# Designing a minibinder for a Heimdallarchaeum ATPase

The target was an ATPase from Heimdallarchaeum, possibly a single domain of it.

Target sequence: MNLTTQLVLKISNILPKLSYFVPGKAHPDVVKLCVEELKKSGFDIPMYDYENDGYQWVSWTLNEILIFDFVAFNEQKLILGECRFYRDSFVPIEDIKDFIERITRVKPEGRRIHALFISNLPINSEGYSIINKFEDINFETVIASVKI

Starting binder sequence: MESELEKKFKEAALILYKKDGDVTLNDTLNILQKKGMYFTKSELYILIKNFKKYKKEIEKIFQ

The two are predicted to dock like this:
């Protein structure tokens, strides 16, 4: 079992049954738990942007500051995370496109990119067709339960 | 004339280069962040625009 699979299992095991969410927005409690677990696992966490409510990764070749719901890194891995929850049947295709488009602009500085999408809903086949065009991105999902 | 921001950034970048034989922008920011520094977007863009120059300067020291 590789390190990324073990980390995904750890994250899936720590996520509580959620009592609320704001549709399509980063879930602050889930983000906090993920960041705390990633710190415990030995990852560094970059600076938080309070204006845009997310963690930064600087892509200097593109002159950009990219924002993700969470970011963690070590010498080998760059983890880029989204924690978004919805009332539909599937994660909206637009949110998947936006996440992938941001990832393609990342300068990983010698690291392997691992993308993690945490939601109450699965990604449908259209969403995976977008994801699967990018073979150099290790994309993983975690399903978190929501109380009704 | 170098700003205090640029001086601190170059010092951290030099430490990384001595340790690893290479330096990256996000690793340098991480060192400074761990020391309690915060960066405005304006400051980050200054560092972004000049990073290649800083790296070349550091590399010449150790040629």

All structures and binding effects described here were computed, and none was measured.

## The charged edges and the start of helix 2

Candidate 1 introduced p.Asp20Lys and p.Lys41Arg into the starting binder and was predicted to bind better. In helix 1, Asp20 had made no steady contact, whereas Lys20 formed a salt bridge with the target's Glu75. In helix 3, Lys41 had paired with the target's Asp49 and Glu51; Arg41 kept the Asp49 bridge and packed on Ile65. The added charge pairing and packing plausibly outweighed a new close approach between the binder's Asp27 and the target's like-charged Glu109. Both mutations entered the template, the best design so far, on which each new candidate was built and judged.

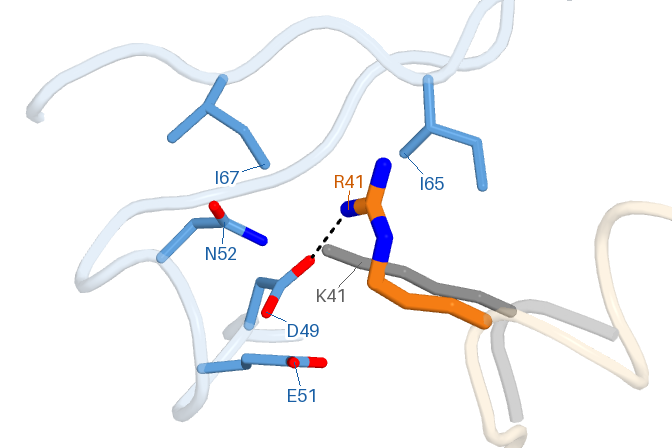
Binder mutation p.Lys41Arg, with the old side chain gray, the new one orange, and target residues including Asp49, Glu51 and Ile65 blue. Dashes in these pictures mark polar contacts in a single prediction; only those that persist from model to model count as bonds in the text.

In candidate 2, p.Thr24Tyr and p.Leu25Ile were together predicted to improve binding. The loop residue Thr24 had hydrogen-bonded to the target's Glu109 and packed against it; Tyr24 only packed, though with a broader surface to offer. In helix 2, Ile25 lay on the target's Val58 and Trp60 as leucine had, and its backbone now hydrogen-bonded to Glu109. A closer fit around Glu109 may explain the gain, but neither mutation could be credited alone. This candidate became the template.

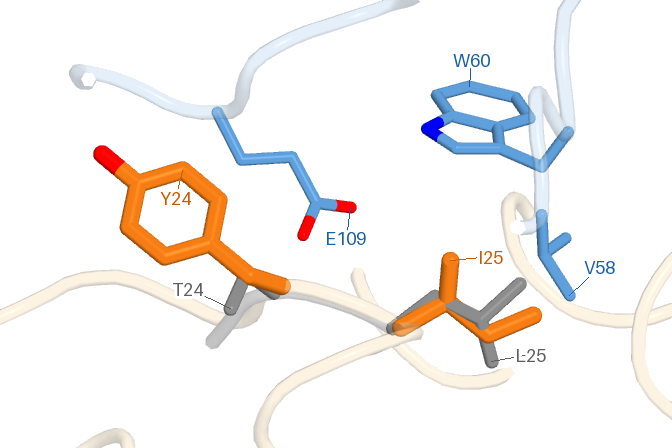
Mutations p.Leu25Ile and p.Thr24Tyr with the target's Val58, Trp60 and Glu109.

## The surface around the target's Met47 and Ile65

Candidate 3, carrying p.Met37Tyr and p.Phe39Ile, was expected to be a much weaker binder. Both positions lay in the loop between helices 2 and 3, where Phe39 had rested on the target's Met47 and Met37 had made no steady contact. The complex could not be modelled reliably, so no new contacts were available to explain the drop. The template was kept.

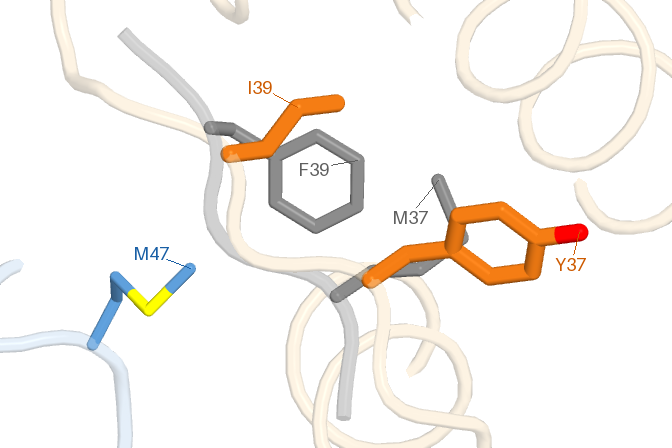
Mutations p.Phe39Ile and p.Met37Tyr with the target's Met47.

Candidate 4 combined p.Phe39Ile with p.Leu44Ile and was predicted to bind about as well as the template, which stayed. Ile39 still touched the target's Met47, and Ile44 in helix 3 took over leucine's contact with Ile65. The binder's Arg41 gained packing on the target's Asp49, while the binder's Ile48 lost its contact with Ile65. Since Ile39 was tolerated here, the earlier drop probably involved Tyr37, alone or in combination.

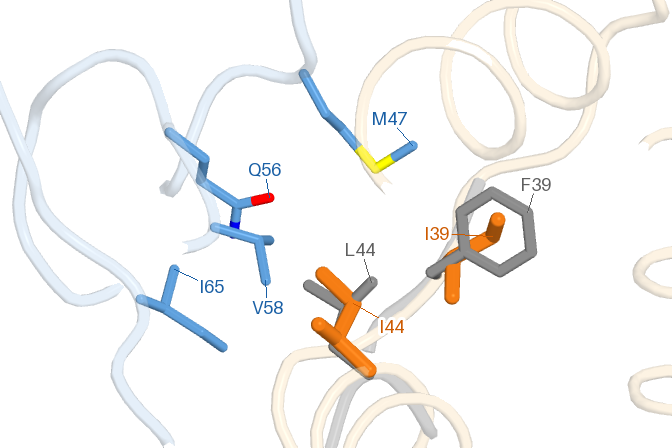
Mutations p.Leu44Ile and p.Phe39Ile with the target's Met47, Val58 and Ile65.

The pair p.Leu44Lys and p.Tyr45Phe, in candidate 5, was predicted to impair binding and was dropped. Lys44 kept leucine's contact with the target's Ile65 and added packing and a hydrogen bond at Gln56. Phe45 lay against the target's Asn63 and Ile65 as tyrosine had, but the binder's Arg41 lost its hold on Ile65. Placing a charge against a hydrophobic side chain may have cost more than the hydrogen bond returned, although the missing tyrosine hydroxyl could also have mattered.

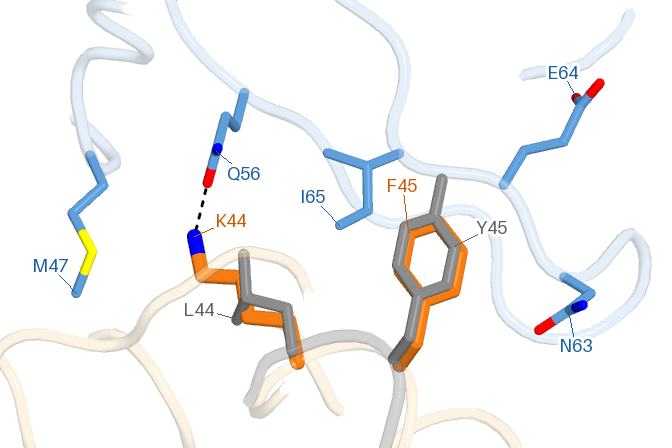
Mutations p.Leu44Lys and p.Tyr45Phe with the target's Gln56, Asn63 and Ile65.

For candidate 6, p.Asn30Phe and p.Phe39Ile left predicted binding essentially unchanged, and neither was adopted. Asn30 in helix 2 had hydrogen-bonded to the target's Asp44 while packing on Asp44 and Phe73. Phe30 gave up the bond but extended the packing to Ile45. Ile39 only grazed the target's Met47. The binder's Leu44 reached the target's Val58, while Lys34 lost its salt bridge with Asp44. Added packing appeared roughly to offset the lost contacts.

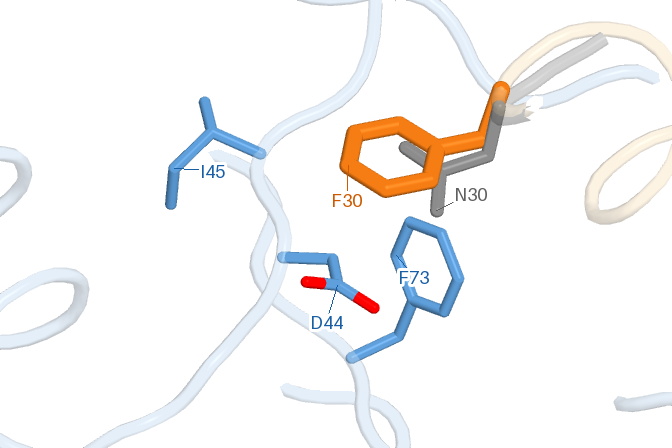
Mutation p.Asn30Phe with the target's Asp44, Ile45 and Phe73.

Candidate 7 carried p.Leu44Ile and p.Lys60Arg and ranked level with the template, without replacing it. Position 60, late in the binder's helix 3, made no steady contact as either lysine or arginine. Ile44 again packed on the target's Ile65, and the binder's Ile48 again lost that contact. Leucine and isoleucine thus seemed nearly interchangeable at position 44.

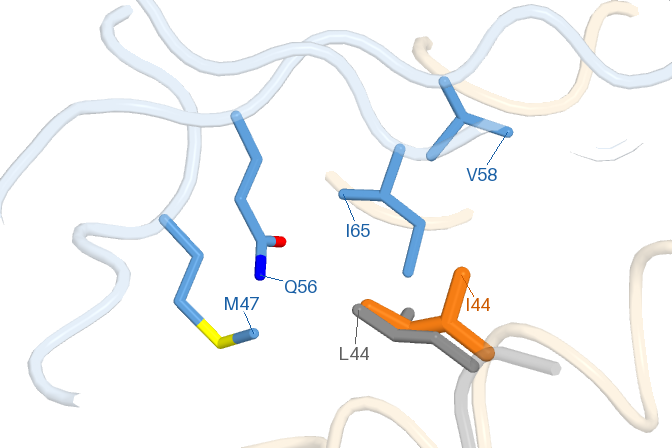
Mutation p.Leu44Ile with the target's Gln56, Val58 and Ile65.

## The target's acidic side chains and Arg111

With p.Lys20Arg and p.Tyr24Phe, candidate 8 was expected to bind much like the template, which was retained. Arg20 packed on the target's Glu75 in place of lysine's salt bridge and remained near the like-charged Arg111. Phe24 lay on the target's Glu109 as tyrosine had, while the binder's Asn26 lost its backbone hydrogen bond to that residue. Neither the tyrosine hydroxyl nor the exact geometry of the Glu75 pairing appeared essential.

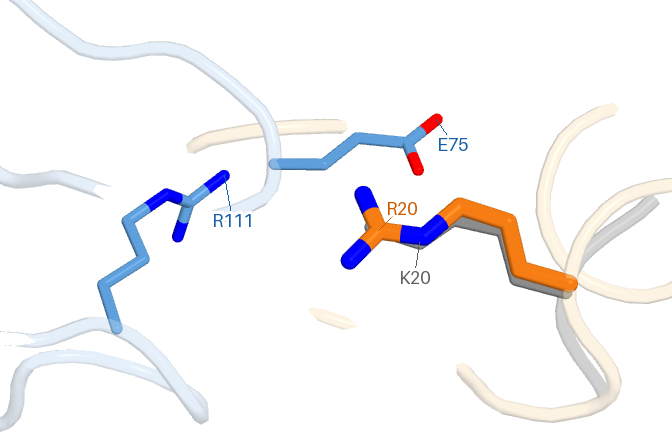
Mutation p.Lys20Arg with the target's Glu75 and Arg111.

Candidate 9, with p.Arg41Glu and p.Tyr45Phe, ranked worse and was set aside. Arg41 had bridged to the target's Asp49 and packed on Ile65; Glu41 did neither and placed a negative charge near Asp49 and Glu51. Phe45 preserved tyrosine's contacts with the target's Asn63 and Ile65. Repulsion was the more evident explanation, though Phe45 had also been present in candidate 5 and could not be cleared.

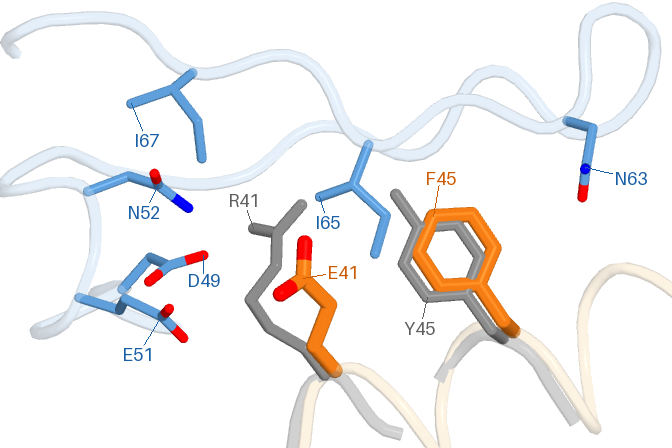
Mutations p.Arg41Glu and p.Tyr45Phe with the target's Asp49, Glu51, Asn63 and Ile65.

In candidate 10, p.Asn30Gln and p.Arg41Glu were expected to hurt binding, so the template stood. The longer Gln30 kept the packing on the target's Asp44 and Phe73 but moved its hydrogen bond from Asp44 to the backbone of Ile45. Glu41 again forfeited arginine's contacts and sat near the target's Glu51. Its recurrence with a different partner mutation strengthened the inference that this acidic patch disfavored a negative charge.

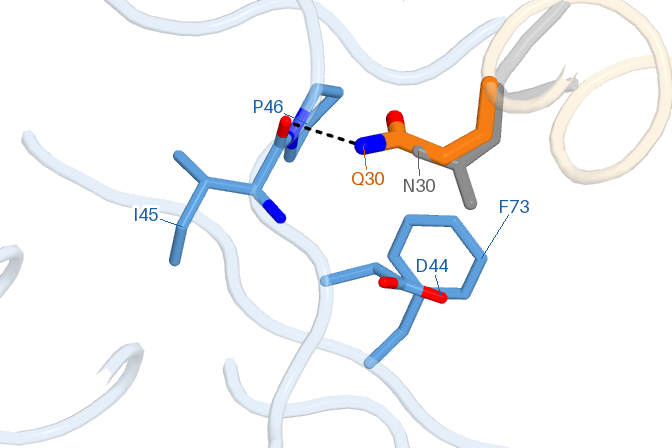
Mutation p.Asn30Gln with the target's Asp44, Ile45 and Phe73.

Candidate 11 introduced p.Asp27Glu and p.Phe51Trp and was predicted to bind far worse; it was discarded. Asp27 in helix 2 had formed a salt bridge with the target's Arg111, whereas Glu27 made only a backbone hydrogen bond to Glu109. Phe51 in helix 3 had packed on the target's Trp60, but Trp51 found no steady partner. The binder's Lys20 and Tyr24 also lost their contacts with Glu75 and Glu109. Both mutations preserved chemical character while adding size, which suggested that fit mattered at one or both sites.

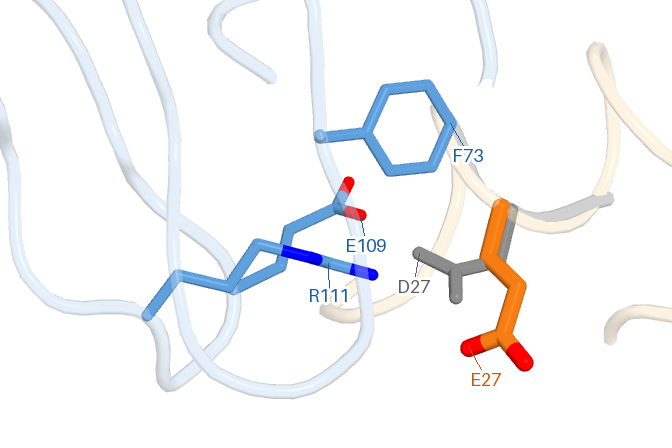
Mutation p.Asp27Glu with the target's Phe73, Glu109 and Arg111.

## The central strand and its flanking loops

Together, p.Asn26Met and p.Lys52Tyr were predicted to impair binding in candidate 12, and neither was kept. Asn26 in helix 2 had hydrogen-bonded to the target's Glu109 and to the backbone of Val58 in a strand. Met26 still packed on Trp57, Val58 and Glu109, but retained only the bond from its own backbone to Glu109. In helix 3, Lys52 had lain on the target's Trp60, while Tyr52 merely brushed Lys107. The binder's Ile25 and Ile48 also left Trp60. Lost hydrogen bonds and poorer coverage of that ring were both plausible causes.

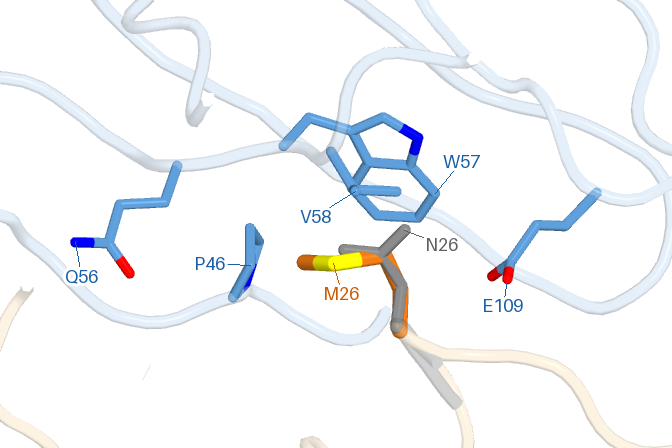
Mutation p.Asn26Met with the target's Trp57, Val58 and Glu109.

Candidate 13 paired p.Tyr38Leu with p.Arg41Phe and was expected to be a weaker binder, leaving the template in place. The loop residue Tyr38 had rested on the target's Met47, but the smaller Leu38 made no steady contact. Phe41 packed on the target's Asp49 and Glu51, without arginine's salt bridge or its contact with Ile65. An uncharged ring was probably a poor partner for these carboxylates, and the loss at Met47 may have added to the cost.

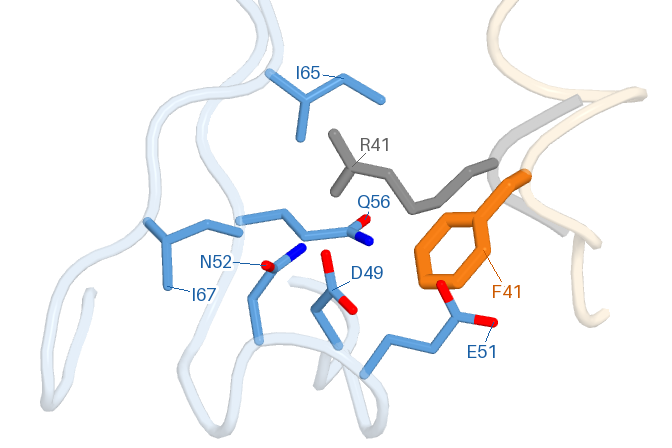
Mutation p.Arg41Phe with the target's Asp49, Glu51 and Ile65.

Candidate 14 restored two starting residues through p.Lys20Asp and p.Ile25Leu, ranked far worse, and was not carried forward. Asp20 lost the salt bridge with the target's Glu75 and made no steady contact. Leu25 matched isoleucine's packing on the target's Val58 and Trp60 and even kept the backbone bond to Glu109. The contacts therefore pointed toward position 20. Because arginine had been tolerated there, positive charge seemed the useful feature, although no candidate changed that position alone.

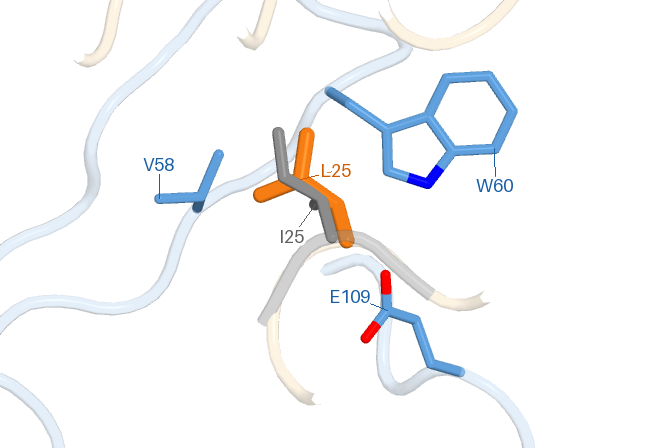
Mutation p.Ile25Leu with the target's Val58, Trp60 and Glu109.

The combination of p.Asp27Arg and p.Arg41Lys in candidate 15 was predicted to bind worse and was dropped. Arg27 formed salt bridges with the target's Asp44 and Glu75 and packed on Phe73, but faced Arg111 with a like charge where aspartate had paired with it. The binder's Asn30 shifted its hydrogen bond from the target's Asp44 to the Ile45 backbone. Lys41 only skimmed the target's Asp49, Glu51, Asn52 and Ile65. The new salt bridges apparently did not repay the interactions given up.

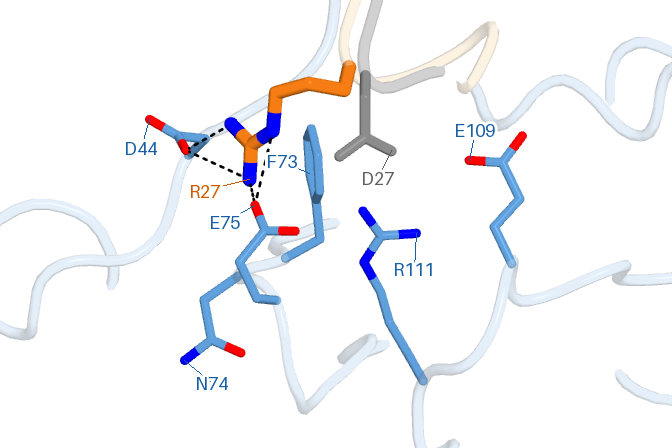
Mutation p.Asp27Arg with the target's Asp44, Phe73, Glu75 and Arg111.

In candidate 16, p.Gln33Ile and p.Arg41Leu were expected to hurt binding, and the template remained. Gln33 in helix 2 had hydrogen-bonded to the backbone of the target's Ile45 and Met47 and packed on Pro46 and Met47. Ile33, whose side chain cannot form such bonds, kept only the Met47 packing. Leu41 touched the target's Glu51 but lost arginine's contacts with Asp49 and Ile65. Each mutation removed polar interactions, so either could have been responsible.

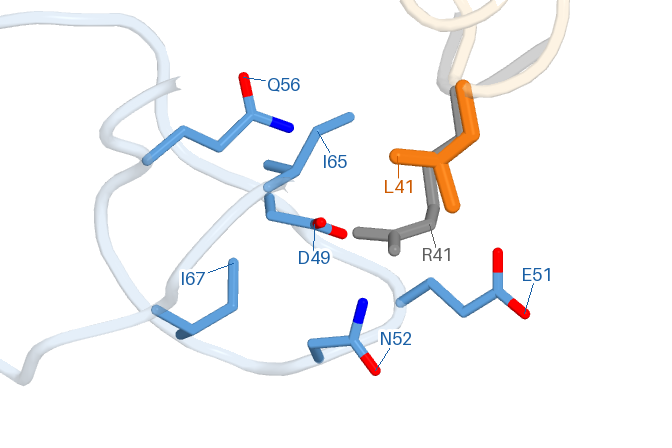
Mutation p.Arg41Leu with the target's Asp49, Glu51 and Ile65.

Candidate 17 carried p.Asn26Leu and p.Lys52Arg, was predicted to bind much worse, and was discarded. No dependable binding pose emerged, leaving the new contacts unknown. Like methionine, leucine could not supply Asn26's side-chain hydrogen bonds to the target's Val58 and Glu109. However, both candidates that replaced Asn26 also replaced Lys52, which had packed on the target's Trp60, so the effects could not be separated.

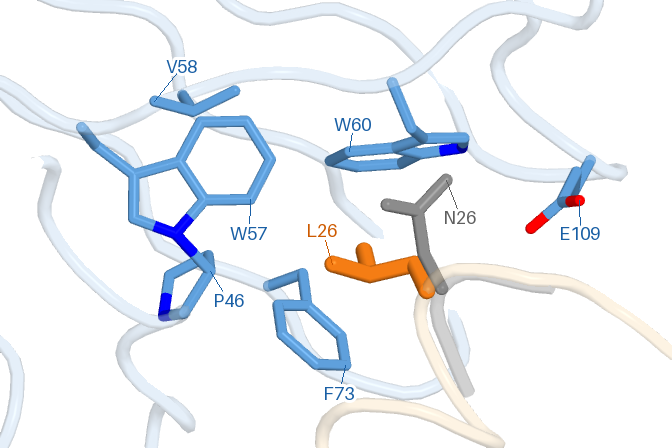
Mutation p.Asn26Leu with the target's Trp57, Val58, Trp60 and Glu109.

With p.Tyr24Glu and p.Gln33Glu, candidate 18 was expected to be a far weaker binder and was not adopted. Its placement on the target was too uncertain to assign contacts. On chemical grounds, Glu24 would put a negative charge where tyrosine had lain against the target's Glu109. Glu33 would lack the amide hydrogens that glutamine could donate to the backbone of the target's Ile45 and Met47. Both explanations remained conjectures.

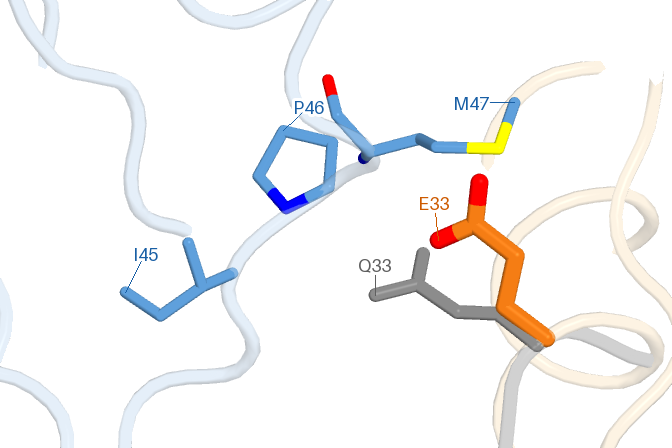
Mutation p.Gln33Glu, laid onto the template's pose, with the target's Ile45, Pro46 and Met47.

## The whole interface

The best design overall was candidate 2, carrying p.Asp20Lys, p.Thr24Tyr, p.Leu25Ile and p.Lys41Arg. It was predicted to bind far better than the starting design, and its interface was modelled with confidence.

Final binder sequence: MESELEKKFKEAALILYKKKGDVYINDTLNILQKKGMYFTRSELYILIKNFKKYKKEIEKIFQ

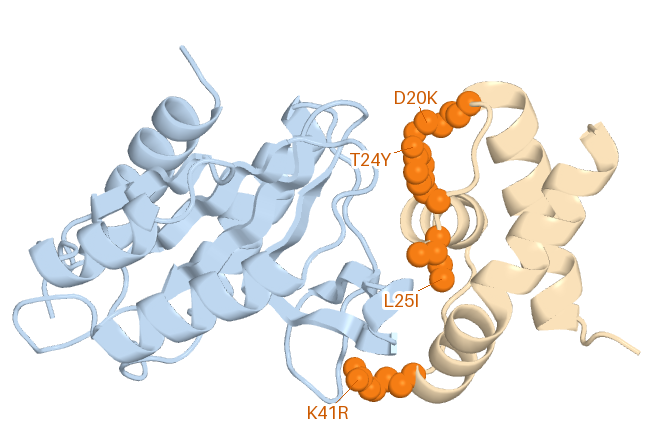
The final complex, with the target pale blue, the binder pale orange, and side chains that differ from the start as orange spheres.

Although mutations always came in pairs, the predictions favored a consistent pattern. Binder positions 20 and 41 suited positive charges: lysine or arginine facing the target's Glu75, and arginine facing Asp49. Position 24 suited an aromatic ring against the target's Glu109. Along helix 2, the favored design kept Asn26 and Gln33 bonded to the target's backbone, Asp27 paired with the target's Arg111, and Asn30 and Lys34 engaging the target's Asp44, although position 30 tolerated phenylalanine.

Packing carried the rest. The binder's Ile25, Ile48, Phe51 and Lys52 covered the target's Trp60. Leucine or isoleucine at 44 joined Tyr45 on the target's Ile65, while Tyr38 and phenylalanine or isoleucine at 39 met the target's Met47.

The predictions disfavored designs with acidic residues at binder positions 20, 24, 33 or 41, hydrophobic replacements at 26, 33 or 41, lysine at 44, or bulkier side chains at 27, 37, 51 or 52. Above all, they favored matching the target's acidic edges with positive charge while preserving its backbone hydrogen bonds to the binder and the packing around its Trp60.